ClpS is a bacterial adaptor protein that delivers substrates to the Clp protease, and the version targeted here came from the Bacteroidota/Chlorobiota group. The site combined an acidic loop with helices bearing both hydrophobic and charged side chains.

Target sequence: MTQANKPASTEETLELEDVETSASEPWRVILYNDEDHTFEEVIAQLIKAIQCTREKASQLTFEVHHHGSAVVYEGEFDKALRVKAILEEIDLITEIKG

Starting nanobody (VHH) sequence: QLQLVESGGGLVQPGGSLRLSCEASGFTFSRNEFYWYRQAPGKQRELVAFISWDGYANYADSVKGRFTISRDNAKNTVYLQMNSLRPEDTAIYYCVTPLTVRGELRYYWGKGTPVTVSS

Folding the sequences together gives this model.
Amino acid sequence: MTQANKPASTEETLELEDVETSASEPWRVILYNDEDHTFEEVIAQLIKAIQCTREKASQLTFEVHHHGSAVVYEGEFDKALRVKAILEEIDLITEIKG
Amino acid sequence: QLQLVESGGGLVQPGGSLRLSCEASGFTFSRNEFYWYRQAPGKQRELVAFISWDGYANYADSVKGRFTISRDNAKNTVYLQMNSLRPEDTAIYYCVTPLTVRGELRYYWGKGTPVTVSS
């Protein structure tokens, strides 16, 4: 026997999902520190992935090393997936959070 | 033999300046990035500054505006100019570089040069 008798709950659920989606922060790509890459390797891959300046990539790389991780991209999910894929081409450790 | 030799540490009063040097040998200096780390008594090692092979530099927030990392490829030497020194800058300072040896990335550390900032 399903819980089919929830018409108001269904609309409330949909509205809550819509509100949560519209109130949620953008999708974030997190880059984690590792000891298997030089700073130059990470810098080069960040420029490729997010098309930033070398100065910005260097700042992010330093932050990742110093703090253990950094948010390297915030935005649309489809682009977050592409950024994650490019970073992982050289086995960098990443995560997407919504 | 691959070596990193730091020098220039010493005792200095608060507000003073020191310039640390790291002379490198046994590898191709001009293609390597370099780091300065420090370790205060009872503390974990901390990254202080980074310089890329072509001279881009970054710093820990605690030293920005006071410390400057630089390199001289003709002398195979990396420098750390430390100005406006504070007691909390007291530490052993280490020069560090990554090298790939037989396909394995390794980090080479100098023996360190002590810096004491005290009245």

Numbering is sequential along each chain, rather than by an antibody scheme, and target residues are labelled ClpS. The loop ran from ClpS Glu35 to Thr38, while the helices presented ClpS Phe39, Ile43 and Phe62 alongside Glu40, Glu41 and Arg54. All structures and binding outcomes here were predicted by computer, not measured. Each variant was made from the working design, the best sequence up to that point.

## Variant 1: Asn58Arg

Asn58, in CDR2, hydrogen-bonded to ClpS Ser58 and lay against ClpS Phe62. Per the model, binding after Asn58Arg moved sharply downward from the start, and the mutation was dropped. No reliable pose emerged, but a long, charged side chain may have fitted poorly where a compact amide had sat.

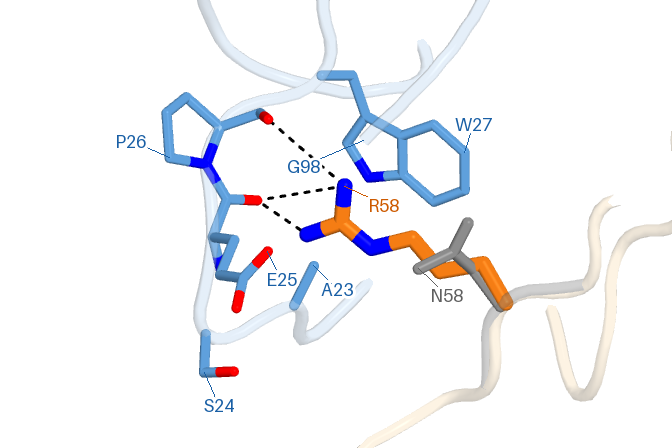
Asn58Arg (old side chain gray, new orange, target blue), with the old binder laid onto the new pose near ClpS Glu25, Pro26 and Trp27. Each close-up shows one of several predicted models, with close polar atoms joined by dashes; the text goes by what most predictions agree on, which may be fewer bonds.

## Variant 2: Glu33His

Glu33, in CDR1, rested on ClpS Thr38, Phe39 and Glu40, hydrogen-bonding to the backbone of the last two. The Glu33His variant was predicted to bind far worse and was discarded. Its placement was uncertain. A carboxylate suits the exposed backbone NH groups at the start of a helix, and histidine probably could not take over that role.

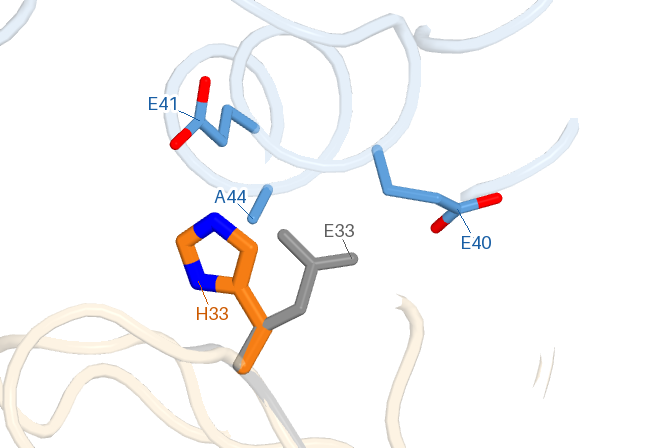
Glu33His near ClpS Glu40, Glu41 and Ala44, with the old binder overlaid on the new pose.

## Variant 3: Leu105Phe/Tyr107Ser

In CDR3, Leu105 lay along ClpS Asp36, His37 and Thr38, and Tyr107 hydrogen-bonded to the ClpS His37 backbone. In the Leu105Phe/Tyr107Ser mutant, predicted binding was greatly diminished, so neither mutation was kept. The model found no dependable pose. The hold on the loop may have suffered, though the two effects could not be separated.

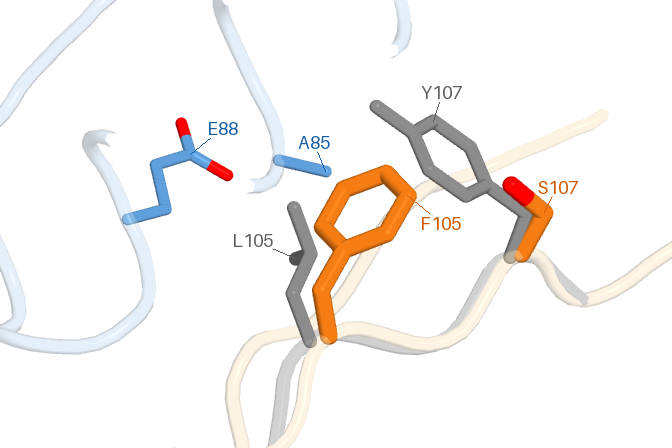
Leu105Phe/Tyr107Ser near ClpS Ala85 and Glu88, with the old binder overlaid on the new pose.

## Variant 4: Tyr59Phe/Leu105Gly

Tyr59, in CDR2, only grazed ClpS Phe62, whereas Leu105 covered part of the target loop. Modelled binding after Tyr59Phe/Leu105Gly fell steeply, and the pair was set aside. The new contacts were uncertain. Glycine removes side-chain packing and loosens the backbone, a plausible cause that this pairing did not isolate.

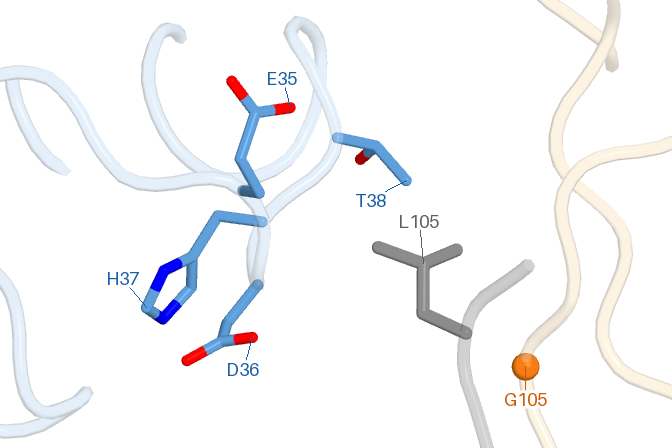
Leu105Gly beside ClpS Glu35 to Thr38.

## Variant 5: Ser52Arg

Ser52, in CDR2, made only glancing contact with ClpS Glu40 and Arg54. The Ser52Arg variant was computed to bind much worse, and serine stayed. There was no trustworthy pose to inspect, but arginine may have been too large for the space.

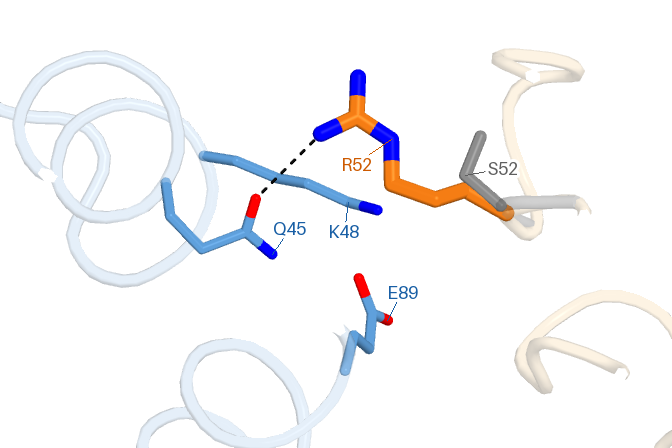
Ser52Arg near ClpS Gln45, Lys48 and Glu89, with the old binder overlaid on the new pose.

## Variant 6: Ser52Asp

Ser52Asp put a short acid in place of the same serine, close to ClpS Glu40 and Arg54. Predicted binding was diminished, though less than with arginine, and serine stayed again. The pose was unresolved. Since both charges fared poorly, this spot beside oppositely charged target residues seemed to prefer something small and neutral.

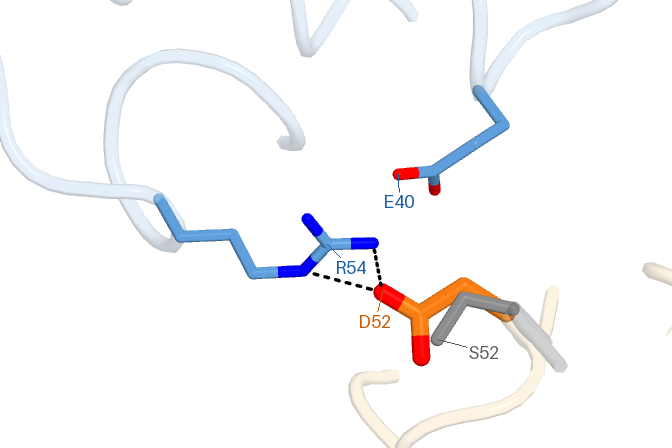
Ser52Asp with ClpS Glu40 and Arg54.

## Variant 7: Tyr35Trp/Asn58Phe

Tyr35, in CDR1, leaned on ClpS Phe39, while Asn58 met ClpS Ser58 and Phe62. According to the model, binding after Tyr35Trp/Asn58Phe moved downward, and both mutations were dropped. The complex could not be placed reliably. Either larger side chain could have crowded the interface, and phenylalanine could not supply asparagine's hydrogen bond.

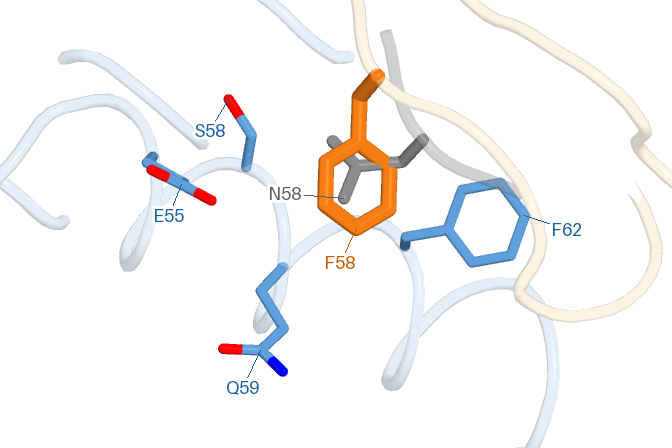
Asn58Phe with ClpS Glu55, Ser58, Gln59 and Phe62.

## Variant 8: Ser52Tyr

Ser52Tyr substituted an aromatic ring for the serine bordering ClpS Glu40 and Arg54. This variant was predicted to bind far worse, leaving the starting sequence as the working design. No convincing pose was obtained. Tyrosine is neutral and retains a hydroxyl, so its result suggested that size mattered here apart from charge.

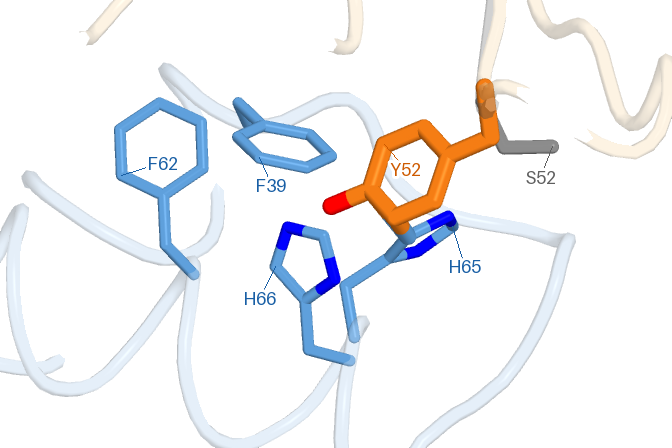
Ser52Tyr near ClpS Phe39, Phe62, His65 and His66, with the old binder overlaid on the new pose.

## Variant 9: Tyr59Phe/Thr100Arg

Tyr59 brushed ClpS Phe62, and Thr100, in CDR3, had no lasting contact with the target. In the Tyr59Phe/Thr100Arg mutant, predicted binding was enhanced, and both mutations entered the working design.

Phe59 remained peripheral, but Arg100 formed a salt bridge with ClpS Glu41 and a hydrogen bond to the ClpS Asp36 backbone. A long, positive side chain suits this acidic patch and was the likelier contributor, although neither mutation was tested alone.

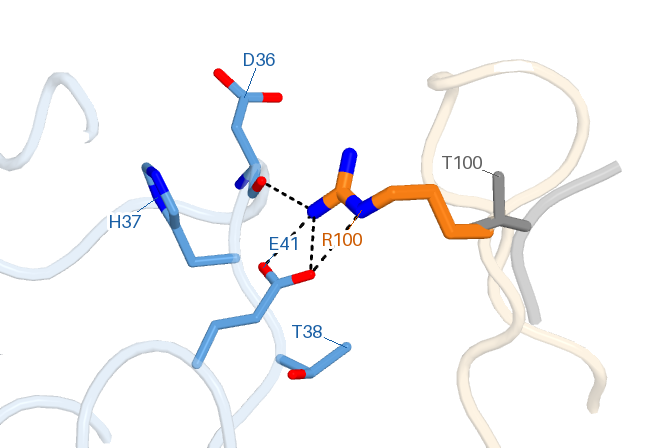
Thr100Arg with ClpS Asp36, His37, Thr38 and Glu41.

## Variant 10: Tyr56Phe

In the working design, Tyr56 of CDR2 lay across ClpS Arg54, Glu55 and Ser58. Modelled binding after Tyr56Phe moved upward, and the mutation was carried forward. Phe56 touched the same residues, so the contacts did not explain the gain. Perhaps the hydroxyl had been partly shielded from water without gaining a partner.

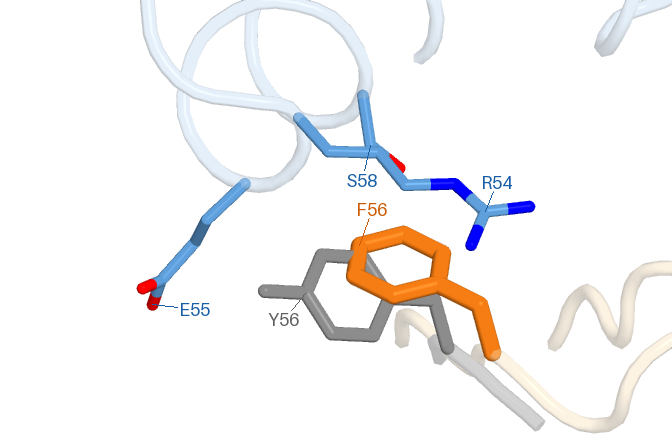
Tyr56Phe with ClpS Arg54, Glu55 and Ser58.

## Variant 11: Arg31Ser

Arg31, in CDR1, made no persistent contact with ClpS. The Arg31Ser variant was predicted to bind about as well, and it was not adopted. Serine did not engage the target either, suggesting that a positive charge mattered little without a partner in reach.

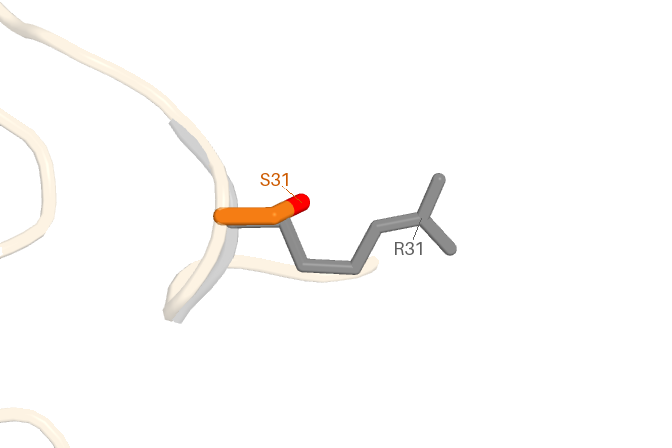
Arg31Ser, with no target residue near enough to draw.

## Variant 12: Leu105Tyr

Leu105Tyr enlarged the side chain resting on ClpS Asp36, His37 and Thr38. Computed binding was greatly diminished, and leucine was retained.

Tyr105 kept those contacts and added a hydrogen bond to ClpS Glu41, but the binder's Arg100 lost its bond to the ClpS Asp36 backbone. The ring may have intruded on the arginine, a reminder that a new contact can come at a neighbor's expense. Every variant replacing Leu105 had fared poorly, even before Arg100 was present, suggesting that leucine's shape also mattered.

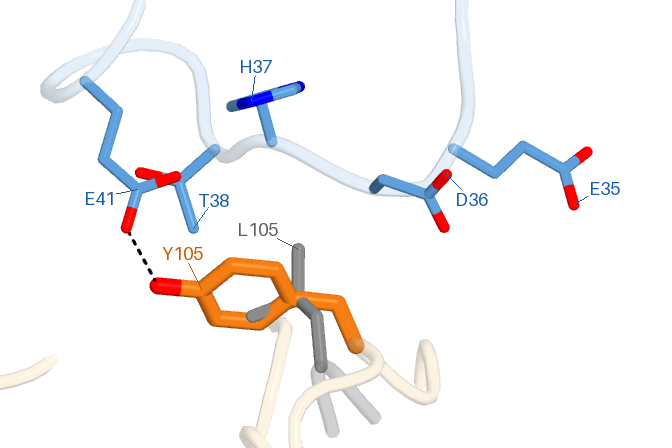
Leu105Tyr with ClpS Glu35 to Thr38 and Glu41.

## Variant 13: Trp53Ser

Trp53, in CDR2, only skimmed ClpS Glu40 in the working design. Per the model, binding rose after Trp53Ser, and the mutation was kept.

Ser53 hydrogen-bonded to ClpS Glu40 through both its backbone and its hydroxyl. The binder's Glu33 gained packing and a hydrogen bond with ClpS Thr38, and its Asp54 no longer sat close to the like charge of ClpS Glu40. A small polar residue probably let these loops settle more favorably.

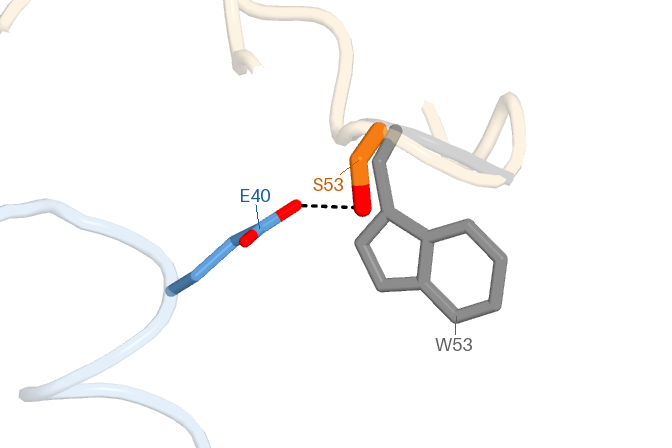
Trp53Ser with ClpS Glu40.

## Variant 14: Phe59Ile/Tyr107Ser

Phe59 lightly touched ClpS Phe62. Tyr107 now rested on ClpS Glu35 and hydrogen-bonded to the backbone of ClpS Glu35 and His37. The Phe59Ile/Tyr107Ser variant was predicted to bind about equally well, and the working design stood.

Ile59 stayed marginal, Ser107 lost hold of the target, and framework Ala60 gained contact with ClpS Phe62. Either the tyrosine's bonds were worth little or other changes offset their loss.

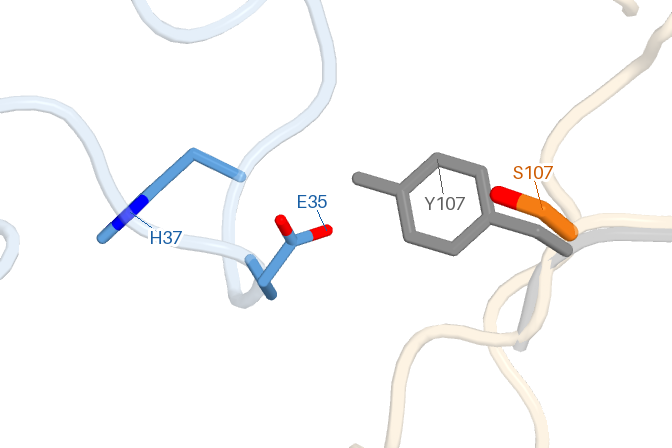
Tyr107Ser with ClpS Glu35 and His37.

## Variant 15: Glu33Phe/Leu105Thr

Glu33 hydrogen-bonded to ClpS Thr38 and the backbone of ClpS Phe39 and Glu40, while Leu105 covered the adjoining loop. With Glu33Phe/Leu105Thr, predicted binding was severely diminished, and neither mutation was kept. No pose was credible. Phenylalanine cannot make those bonds, and threonine offers less nonpolar surface than leucine, so either or both could have been responsible.

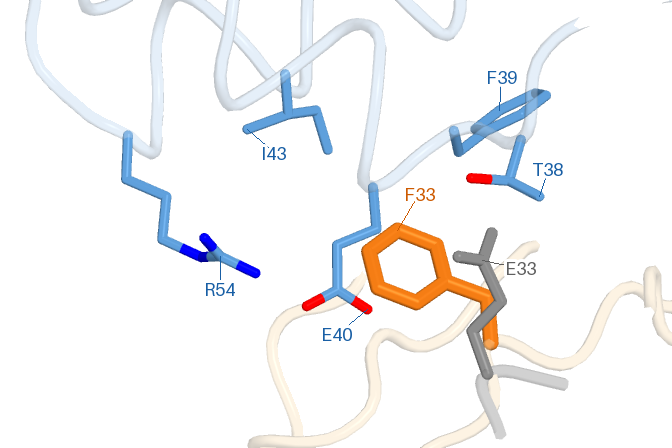
Glu33Phe with ClpS Thr38, Phe39, Glu40, Ile43 and Arg54.

## Variant 16: Tyr35Ala

Tyr35 pressed against ClpS Phe39 and hydrogen-bonded to its backbone. Modelled binding after Tyr35Ala moved downward, so tyrosine stayed.

Ala35 made no steady contact, Glu33 lost its bond to ClpS Thr38, and Asp54 again approached ClpS Glu40. A new bond from Asn58 to the ClpS Ser58 backbone apparently did not compensate. The tyrosine likely helped position its neighbors as well as gripping the target.

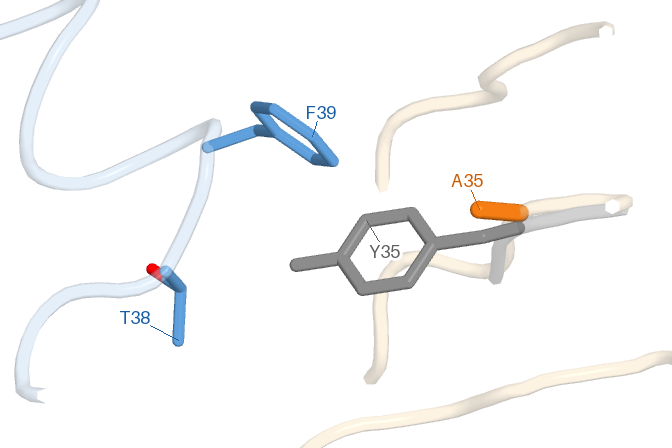
Tyr35Ala with ClpS Thr38 and Phe39.

## What the predictions favored

The best design carried Trp53Ser/Tyr56Phe/Tyr59Phe/Thr100Arg. It was predicted to bind far better than the start, with a confidently modelled interface.

Final sequence: QLQLVESGGGLVQPGGSLRLSCEASGFTFSRNEFYWYRQAPGKQRELVAFISSDGFANFADSVKGRFTISRDNAKNTVYLQMNSLRPEDTAIYYCVTPLRVRGELRYYWGKGTPVTVSS

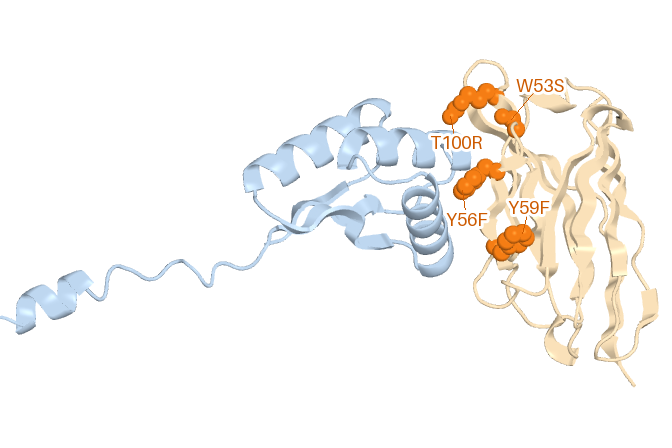
The final complex, with ClpS pale blue, the binder pale orange and side chains differing from the start as orange spheres.

The predictions favored a binder with Glu33 and Tyr35 engaging the backbone around ClpS Phe39. Leu47 and Phe50 covered the hydrophobic patch and Tyr37 bonded to ClpS His65, though these three were never varied. The acidic loop region was best served by aliphatic Leu105 and, probably, positive Arg100. In CDR2, the preferred side chains were small and polar at 52 and 53, a plain aromatic ring at 56 and a compact amide at 58, with Asp54 pairing with ClpS Arg54. Binder positions 31, 59 and perhaps 107 appeared more tolerant.

The predictions argued against bulk or charge at binder position 52, large residues at 58, and replacing Glu33, Tyr35 or Leu105.